Reading the Interface of a Minibinder for a Pseudomonas Sugar Kinase

The target is a sugar kinase from the Pseudomonas syringae group, or possibly one domain of it: MNNSPAVKDFQDVLKAAAVQFLQRHHAEHLTYDYHLRERATLFLTSGFNVVDHIASRIVDLAVSDITAICDRQRIDTAGSTSTHAVIVDPETGTAWAIPVSLIFERIVGSIDCTRYRVTNT

The starting binder has 69 residues: MKLLKKYSARDEYRRDGKLWIAETSISIYELEGPKNGELLYEYEREYLKDDPNSITTTSTIYYAKRKEN

The site is mostly helical. The target presents hydrophobic Phe10, Val13, Phe21, Phe43 and Phe48 alongside polar Gln20, Arg24 and His25, with a loop at residues 6 to 9, and the binder meets it with four strands. All structures and binding effects here are model predictions, and experiments might show otherwise. Each design is built on the best so far, the incumbent, and compared with it.

Design 1. The binder takes three swaps: Tyr43Lys in strand 3, Ser54Thr in a loop and Ala64Gly in strand 4. Only Ala64 reaches the target, grazing Val7. The trio is expected to improve binding, and all three carry forward. Gly64 brushes the target's Val7 and Lys8, while binder Lys65 loses its contact with Val7. These small shifts do not explain the gain, and no single swap can be credited.

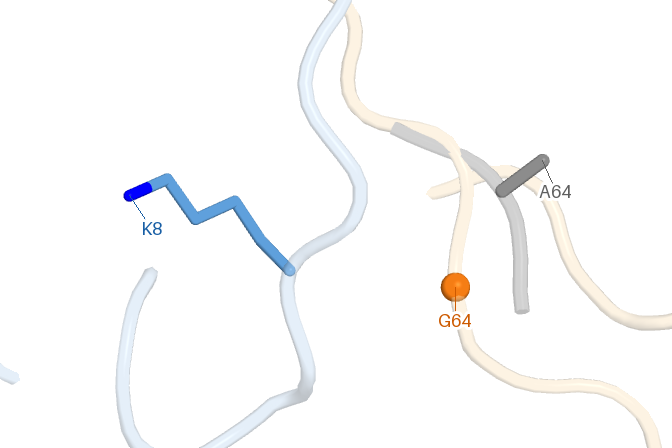
Ala64Gly near target Lys8, with the old binder overlaid on the new pose, the old side chain gray, the new orange and the target's residues blue. In every panel, a dashed line is a polar contact in that particular model; a bond that most other predictions lack is treated as absent in the text.

Design 2. Ala9Leu enlarges a strand 1 residue resting against the target's Phe43 and Phe48, and Gly17Leu alters a loop residue with no lasting target contact. This binder is predicted to be far weaker than the incumbent, and no reliable complex emerges. Leucine may crowd the phenylalanines, or the loop may need a backbone shape that glycine adopts most easily.

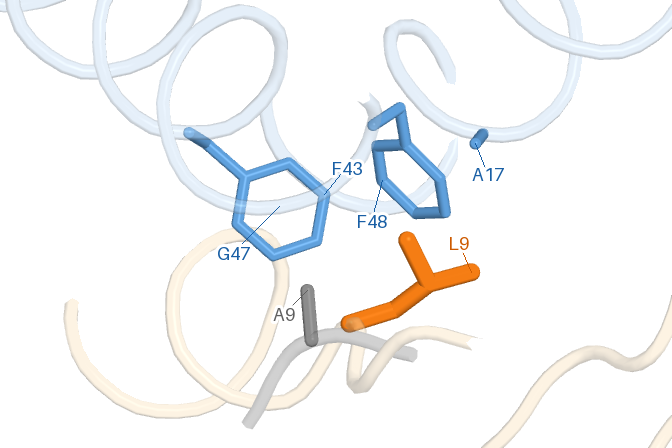
Ala9Leu overlaid on the earlier pose, with target Ala17, Phe43, Gly47 and Phe48.

Design 3. Leu40Tyr changes a strand 3 residue lying against the target's Phe10 and Val13. In the model, it seems to favor complex formation, and this design becomes the incumbent. Tyr40 keeps both contacts and also reaches target Asp9. Its ring probably covers more of the hydrophobic patch, while its hydroxyl suits the polar rim.

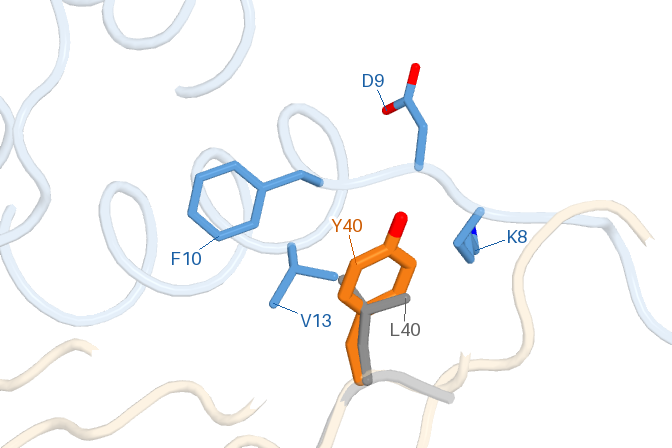
Leu40Tyr with target Lys8, Asp9, Phe10 and Val13.

Design 4. Asp16Tyr and Gly17Phe change loop residues that skim target Ile111, and Tyr63Lys changes a strand 4 residue whose backbone hydrogen-bonds to that of target Lys8. The swaps are expected to weaken binding greatly, and the binder cannot be placed with confidence. Two adjacent rings may distort the loop, though the lysine could also contribute.

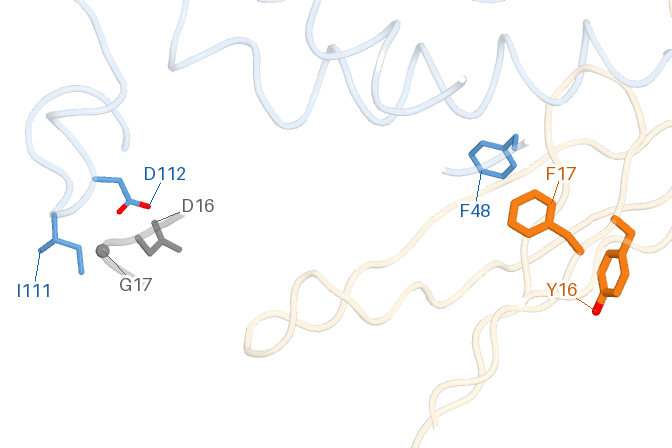
Gly17Phe and Asp16Tyr overlaid on the earlier pose, with target Phe48, Ile111 and Asp112.

Design 5. Pro34Glu alters a loop residue without steady target contact, and Glu44Thr replaces a strand 3 residue that forms a salt bridge with target Arg24. Predicted binding is comparable to the incumbent's, so neither swap is kept here. Thr44 hydrogen-bonds to target Gln20 instead. One polar contact may offset the other, and exposed salt bridges often contribute little because water competes for both charges.

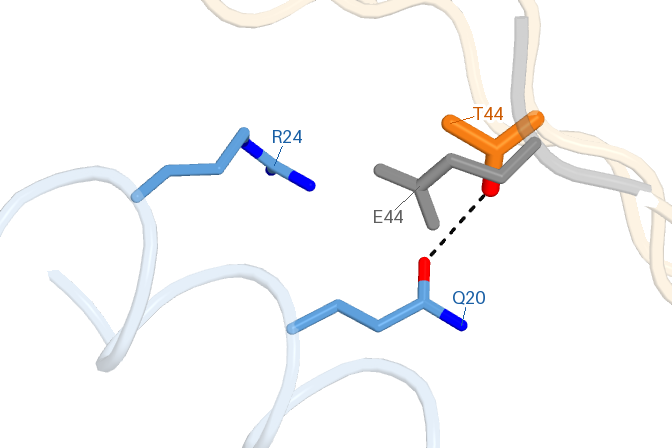
Glu44Thr with target Gln20 and Arg24.

Design 6. Arg14Ile replaces a strand 1 residue in light contact with target Glu28. It seems to leave modelled complex formation about the same, and the incumbent stays. Ile14 also just reaches Glu28, and binder Glu44 now leans on target Gln20. The arginine's charge apparently adds little.

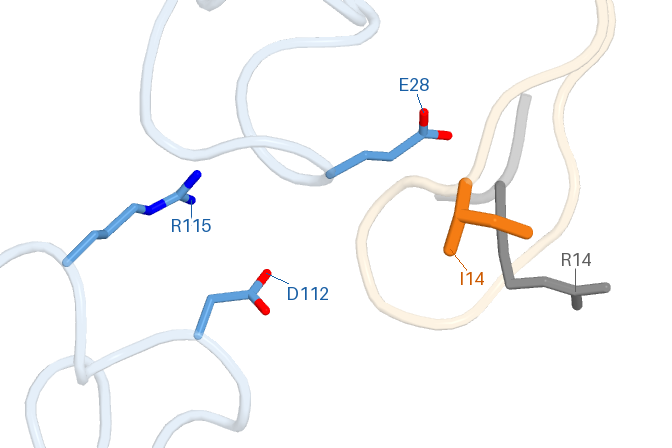
Arg14Ile with target Glu28, Asp112 and Arg115.

Design 7. Gly17Val and Gly64Glu replace two glycines, the first grazing target Ile111 and the second the target's Val7 and Lys8. The pair is expected to weaken binding sharply, with no dependable docking. Glutamate may not fit beside the target's loop. However, all three designs that replace Gly17 lose their pose, which casts suspicion on that change, although it never appears alone.

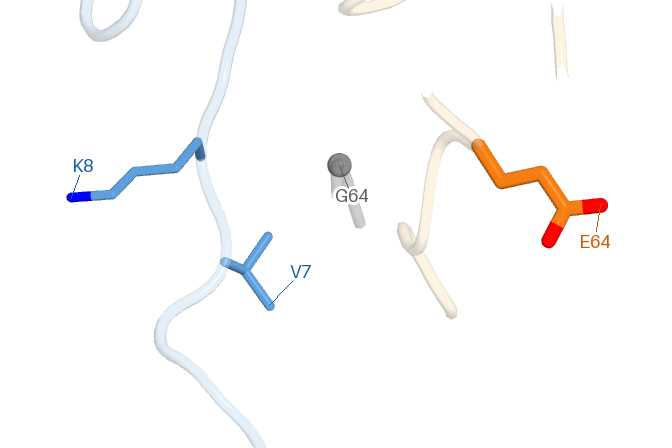
Gly64Glu overlaid on the earlier pose, with target Val7 and Lys8.

Design 8. Glu42Leu and Glu44Thr remove two charges from strand 3, where Glu42 lies against target Val13 and Glu44 pairs with target Arg24. This binder is predicted to be stronger than the incumbent, and both swaps carry forward. Leu42 settles on the target's Ala16 and Ala17, and Thr44 again hydrogen-bonds to Gln20. Elsewhere, binder Thr24 gains a hydrogen bond to Arg24 and contact with Phe43, binder Tyr13 reaches His25, and binder Asp11 loses its packing against Arg24 but keeps the salt bridge.

Since the design 5 pair containing Glu44Thr changes little, leucine is the likelier source of the gain, though it is not tested alone. Alanines offer a nonpolar surface that a leucine can cover without the cost of stripping water from a charge.

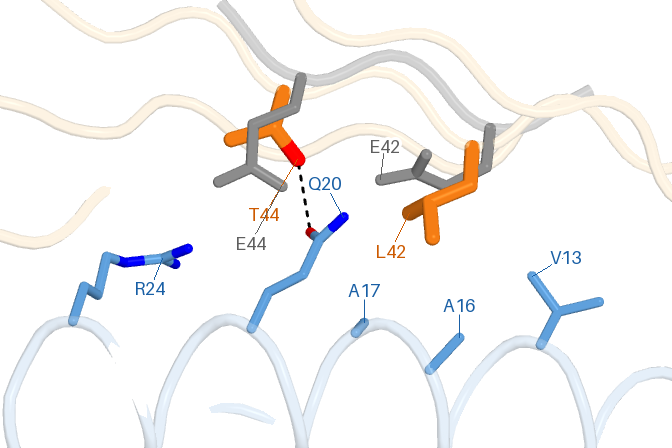
Glu42Leu and Glu44Thr with target Val13, Ala16, Ala17, Gln20 and Arg24.

Design 9. Ser8Leu and Ala9Lys fall in strand 1, and Thr24Arg in strand 2. Ser8 brushes the target's Gly47 and Phe48, Ala9 and Thr24 both sit against Phe43 and Phe48, and Thr24 hydrogen-bonds to target Arg24. Relative to the incumbent, the swaps seem to strongly disfavor complex formation, and the prediction yields no trustworthy arrangement. Long, positive side chains probably fit poorly against these rings and beside the target's own arginine, though the individual effects cannot be separated.

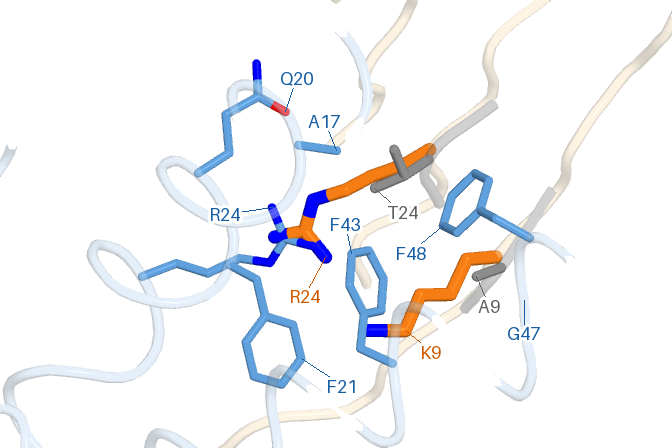
Thr24Arg and Ala9Lys overlaid on the earlier pose, with target residues including Phe21, Arg24, Phe43 and Phe48.

Design 10. Tyr63Leu changes the strand 4 residue that bonds through its backbone to target Lys8. It is expected to leave binding roughly as is, and is not kept. Leu63 makes the same hydrogen bond, as one might expect for a contact that uses no side-chain atoms.

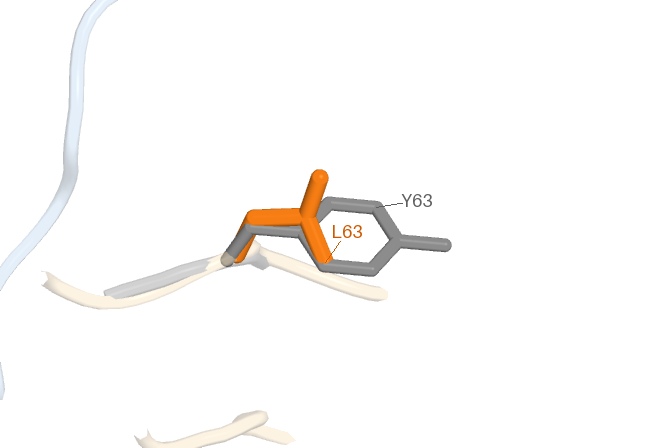
Tyr63Leu, with no target residue close enough to be drawn.

Design 11. Asp11Asn alters a strand 1 residue that touches target Phe21, forms a salt bridge with Arg24 and hydrogen-bonds to His25. Tyr62Trp enlarges a strand 4 residue lying on the target's Lys8 and Val13. This binder is predicted to be weaker than the incumbent and is set aside. Asn11 touches Phe21 and Phe43 but makes neither polar interaction, while Trp62 keeps its contacts and adds Ala16. Losing the carboxylate is the likelier cause, although the larger ring could carry its own cost.

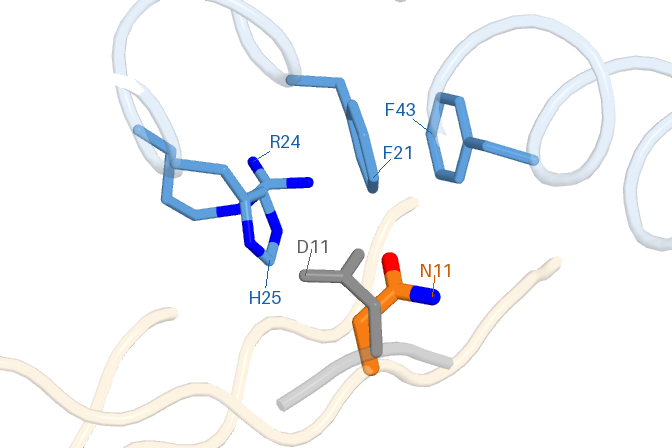
Asp11Asn with target Phe21, Arg24, His25 and Phe43.

Design 12. Glu12Arg reverses a strand 1 charge that skims the target's His25 and Arg39. Ile26Gln changes a strand 2 residue nestled among its Phe10, Val13, Leu14 and Phe48. Together they seem to heavily disfavor complex formation in the model, which finds no convincing fit. Burying a polar amide among hydrophobic residues is probably costly, and repulsion from Arg39 may add to that.

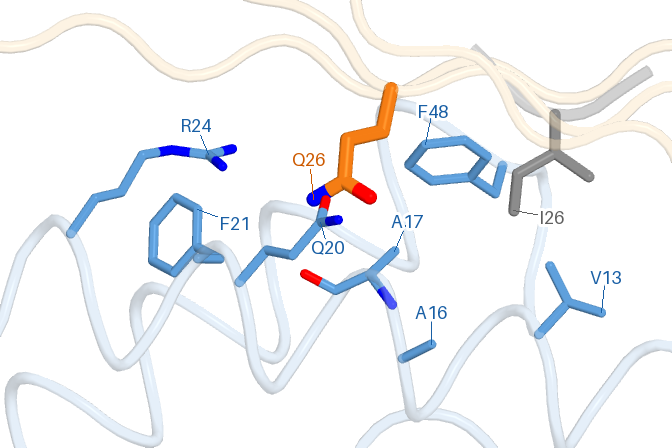
Ile26Gln overlaid on the earlier pose, with target residues including Val13, Ala17, Phe21 and Phe48.

Design 13. Ile26Val shortens the residue in that same hydrophobic cluster by one carbon. It is expected to leave binding essentially unchanged, so isoleucine stays. Val26 loses target Leu14 but holds Phe10, Val13 and Phe48. Read with design 12, this suggests that nonpolar character matters more here than exact size.

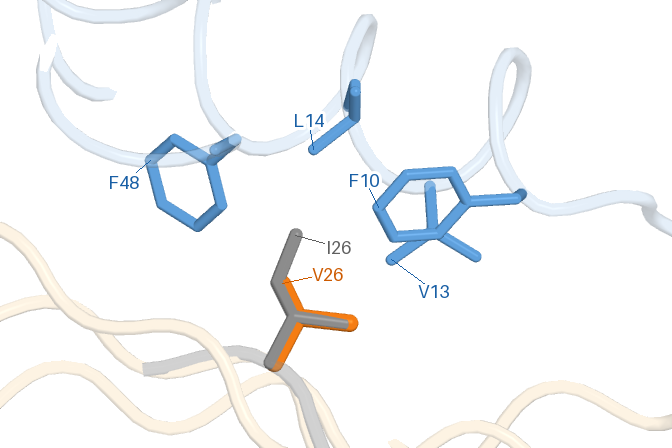
Ile26Val with target Phe10, Val13, Leu14 and Phe48.

Design 14. Thr44Ser removes a methyl group from the residue that hydrogen-bonds to target Gln20. The resulting binder is comparable to the incumbent in predicted strength and is not adopted. Ser44 only grazes Gln20, so that hydrogen bond appears dispensable.

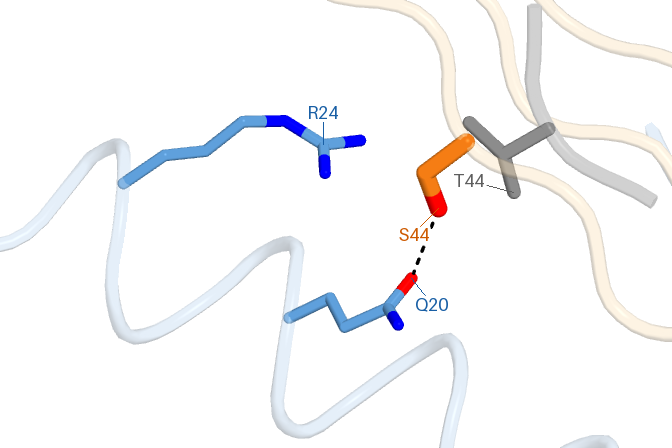
Thr44Ser with target Gln20 and Arg24.

Design 15. Tyr7Phe takes the hydroxyl off a strand 1 ring set against the target's Phe10 and Phe48. Modelled complex formation seems largely unaffected, and tyrosine stays. Phe7 retains both contacts and adds target Asn49, suggesting that the ring does the work.

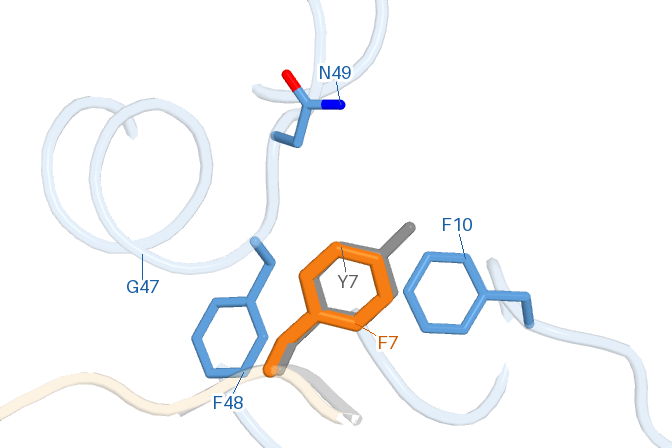
Tyr7Phe with target Phe10, Gly47, Phe48 and Asn49.

Design 16. Arg14Thr and Tyr63Phe change residues whose backbones now hydrogen-bond to the target's Glu28 and Lys8, respectively, and Gly33Asp changes a loop residue with no regular target contact. The set is expected to weaken binding severely, leaving the binder's placement uncertain. The contacts do not explain this. Positions 14 and 63 each tolerate another swap, so losing Gly33 may disturb the binder's fold, but that remains an inference.

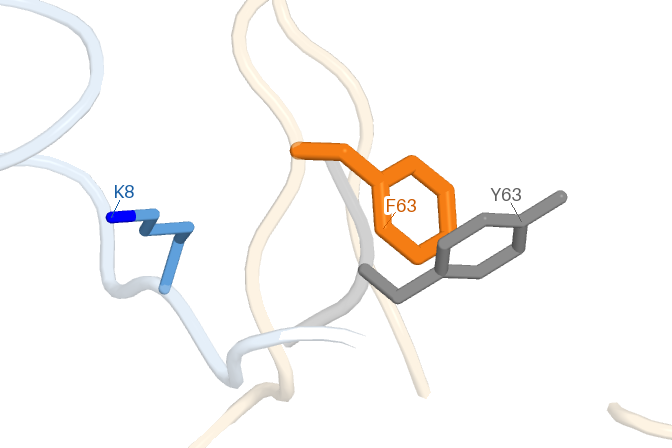
Tyr63Phe overlaid on the earlier pose, with target Lys8.

The overall best is design 8, which carries Leu40Tyr, Glu42Leu, Tyr43Lys, Glu44Thr, Ser54Thr and Ala64Gly. It is predicted to bind far better than the starting binder, with a confidently modelled interface.

Its sequence is: MKLLKKYSARDEYRRDGKLWIAETSISIYELEGPKNGELYYLKTREYLKDDPNTITTTSTIYYGKRKEN

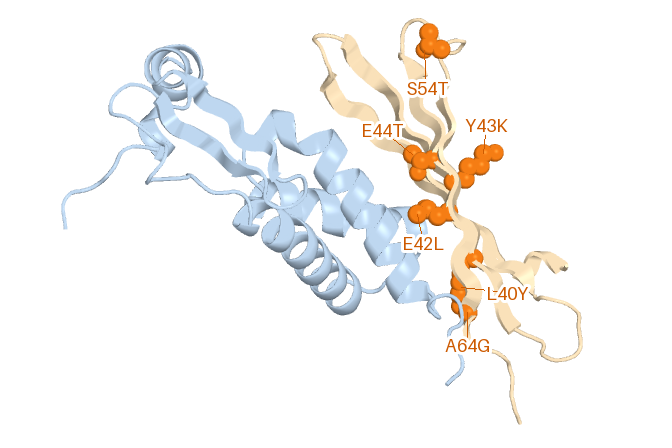
The whole final complex, with the target pale blue, the binder pale orange and side chains that differ from the start as orange spheres.

The predictions favor a binder that covers the target's hydrophobic face closely. That means an aromatic ring at binder position 7 against Phe10 and Phe48, isoleucine or valine at 26 with Ile28 alongside, tyrosine at 40 over Asp9, Phe10 and Val13, and probably leucine at 42 over Ala16 and Ala17. Small residues, Ala9 and Thr24, appear to suit the space by Phe43 and Phe48.

At the polar edge, the predictions favor keeping binder Asp11 for the target's Arg24 and His25. Position 44 accepts threonine or serine, and positions 14 and 63, which bond through their backbones, allow some variation. The changes to avoid, all inferred from combined swaps, are bulk or positive charge at 9 and 24, a polar residue at 26, loss of the charge at 11, and replacement of Gly17 or possibly Gly33.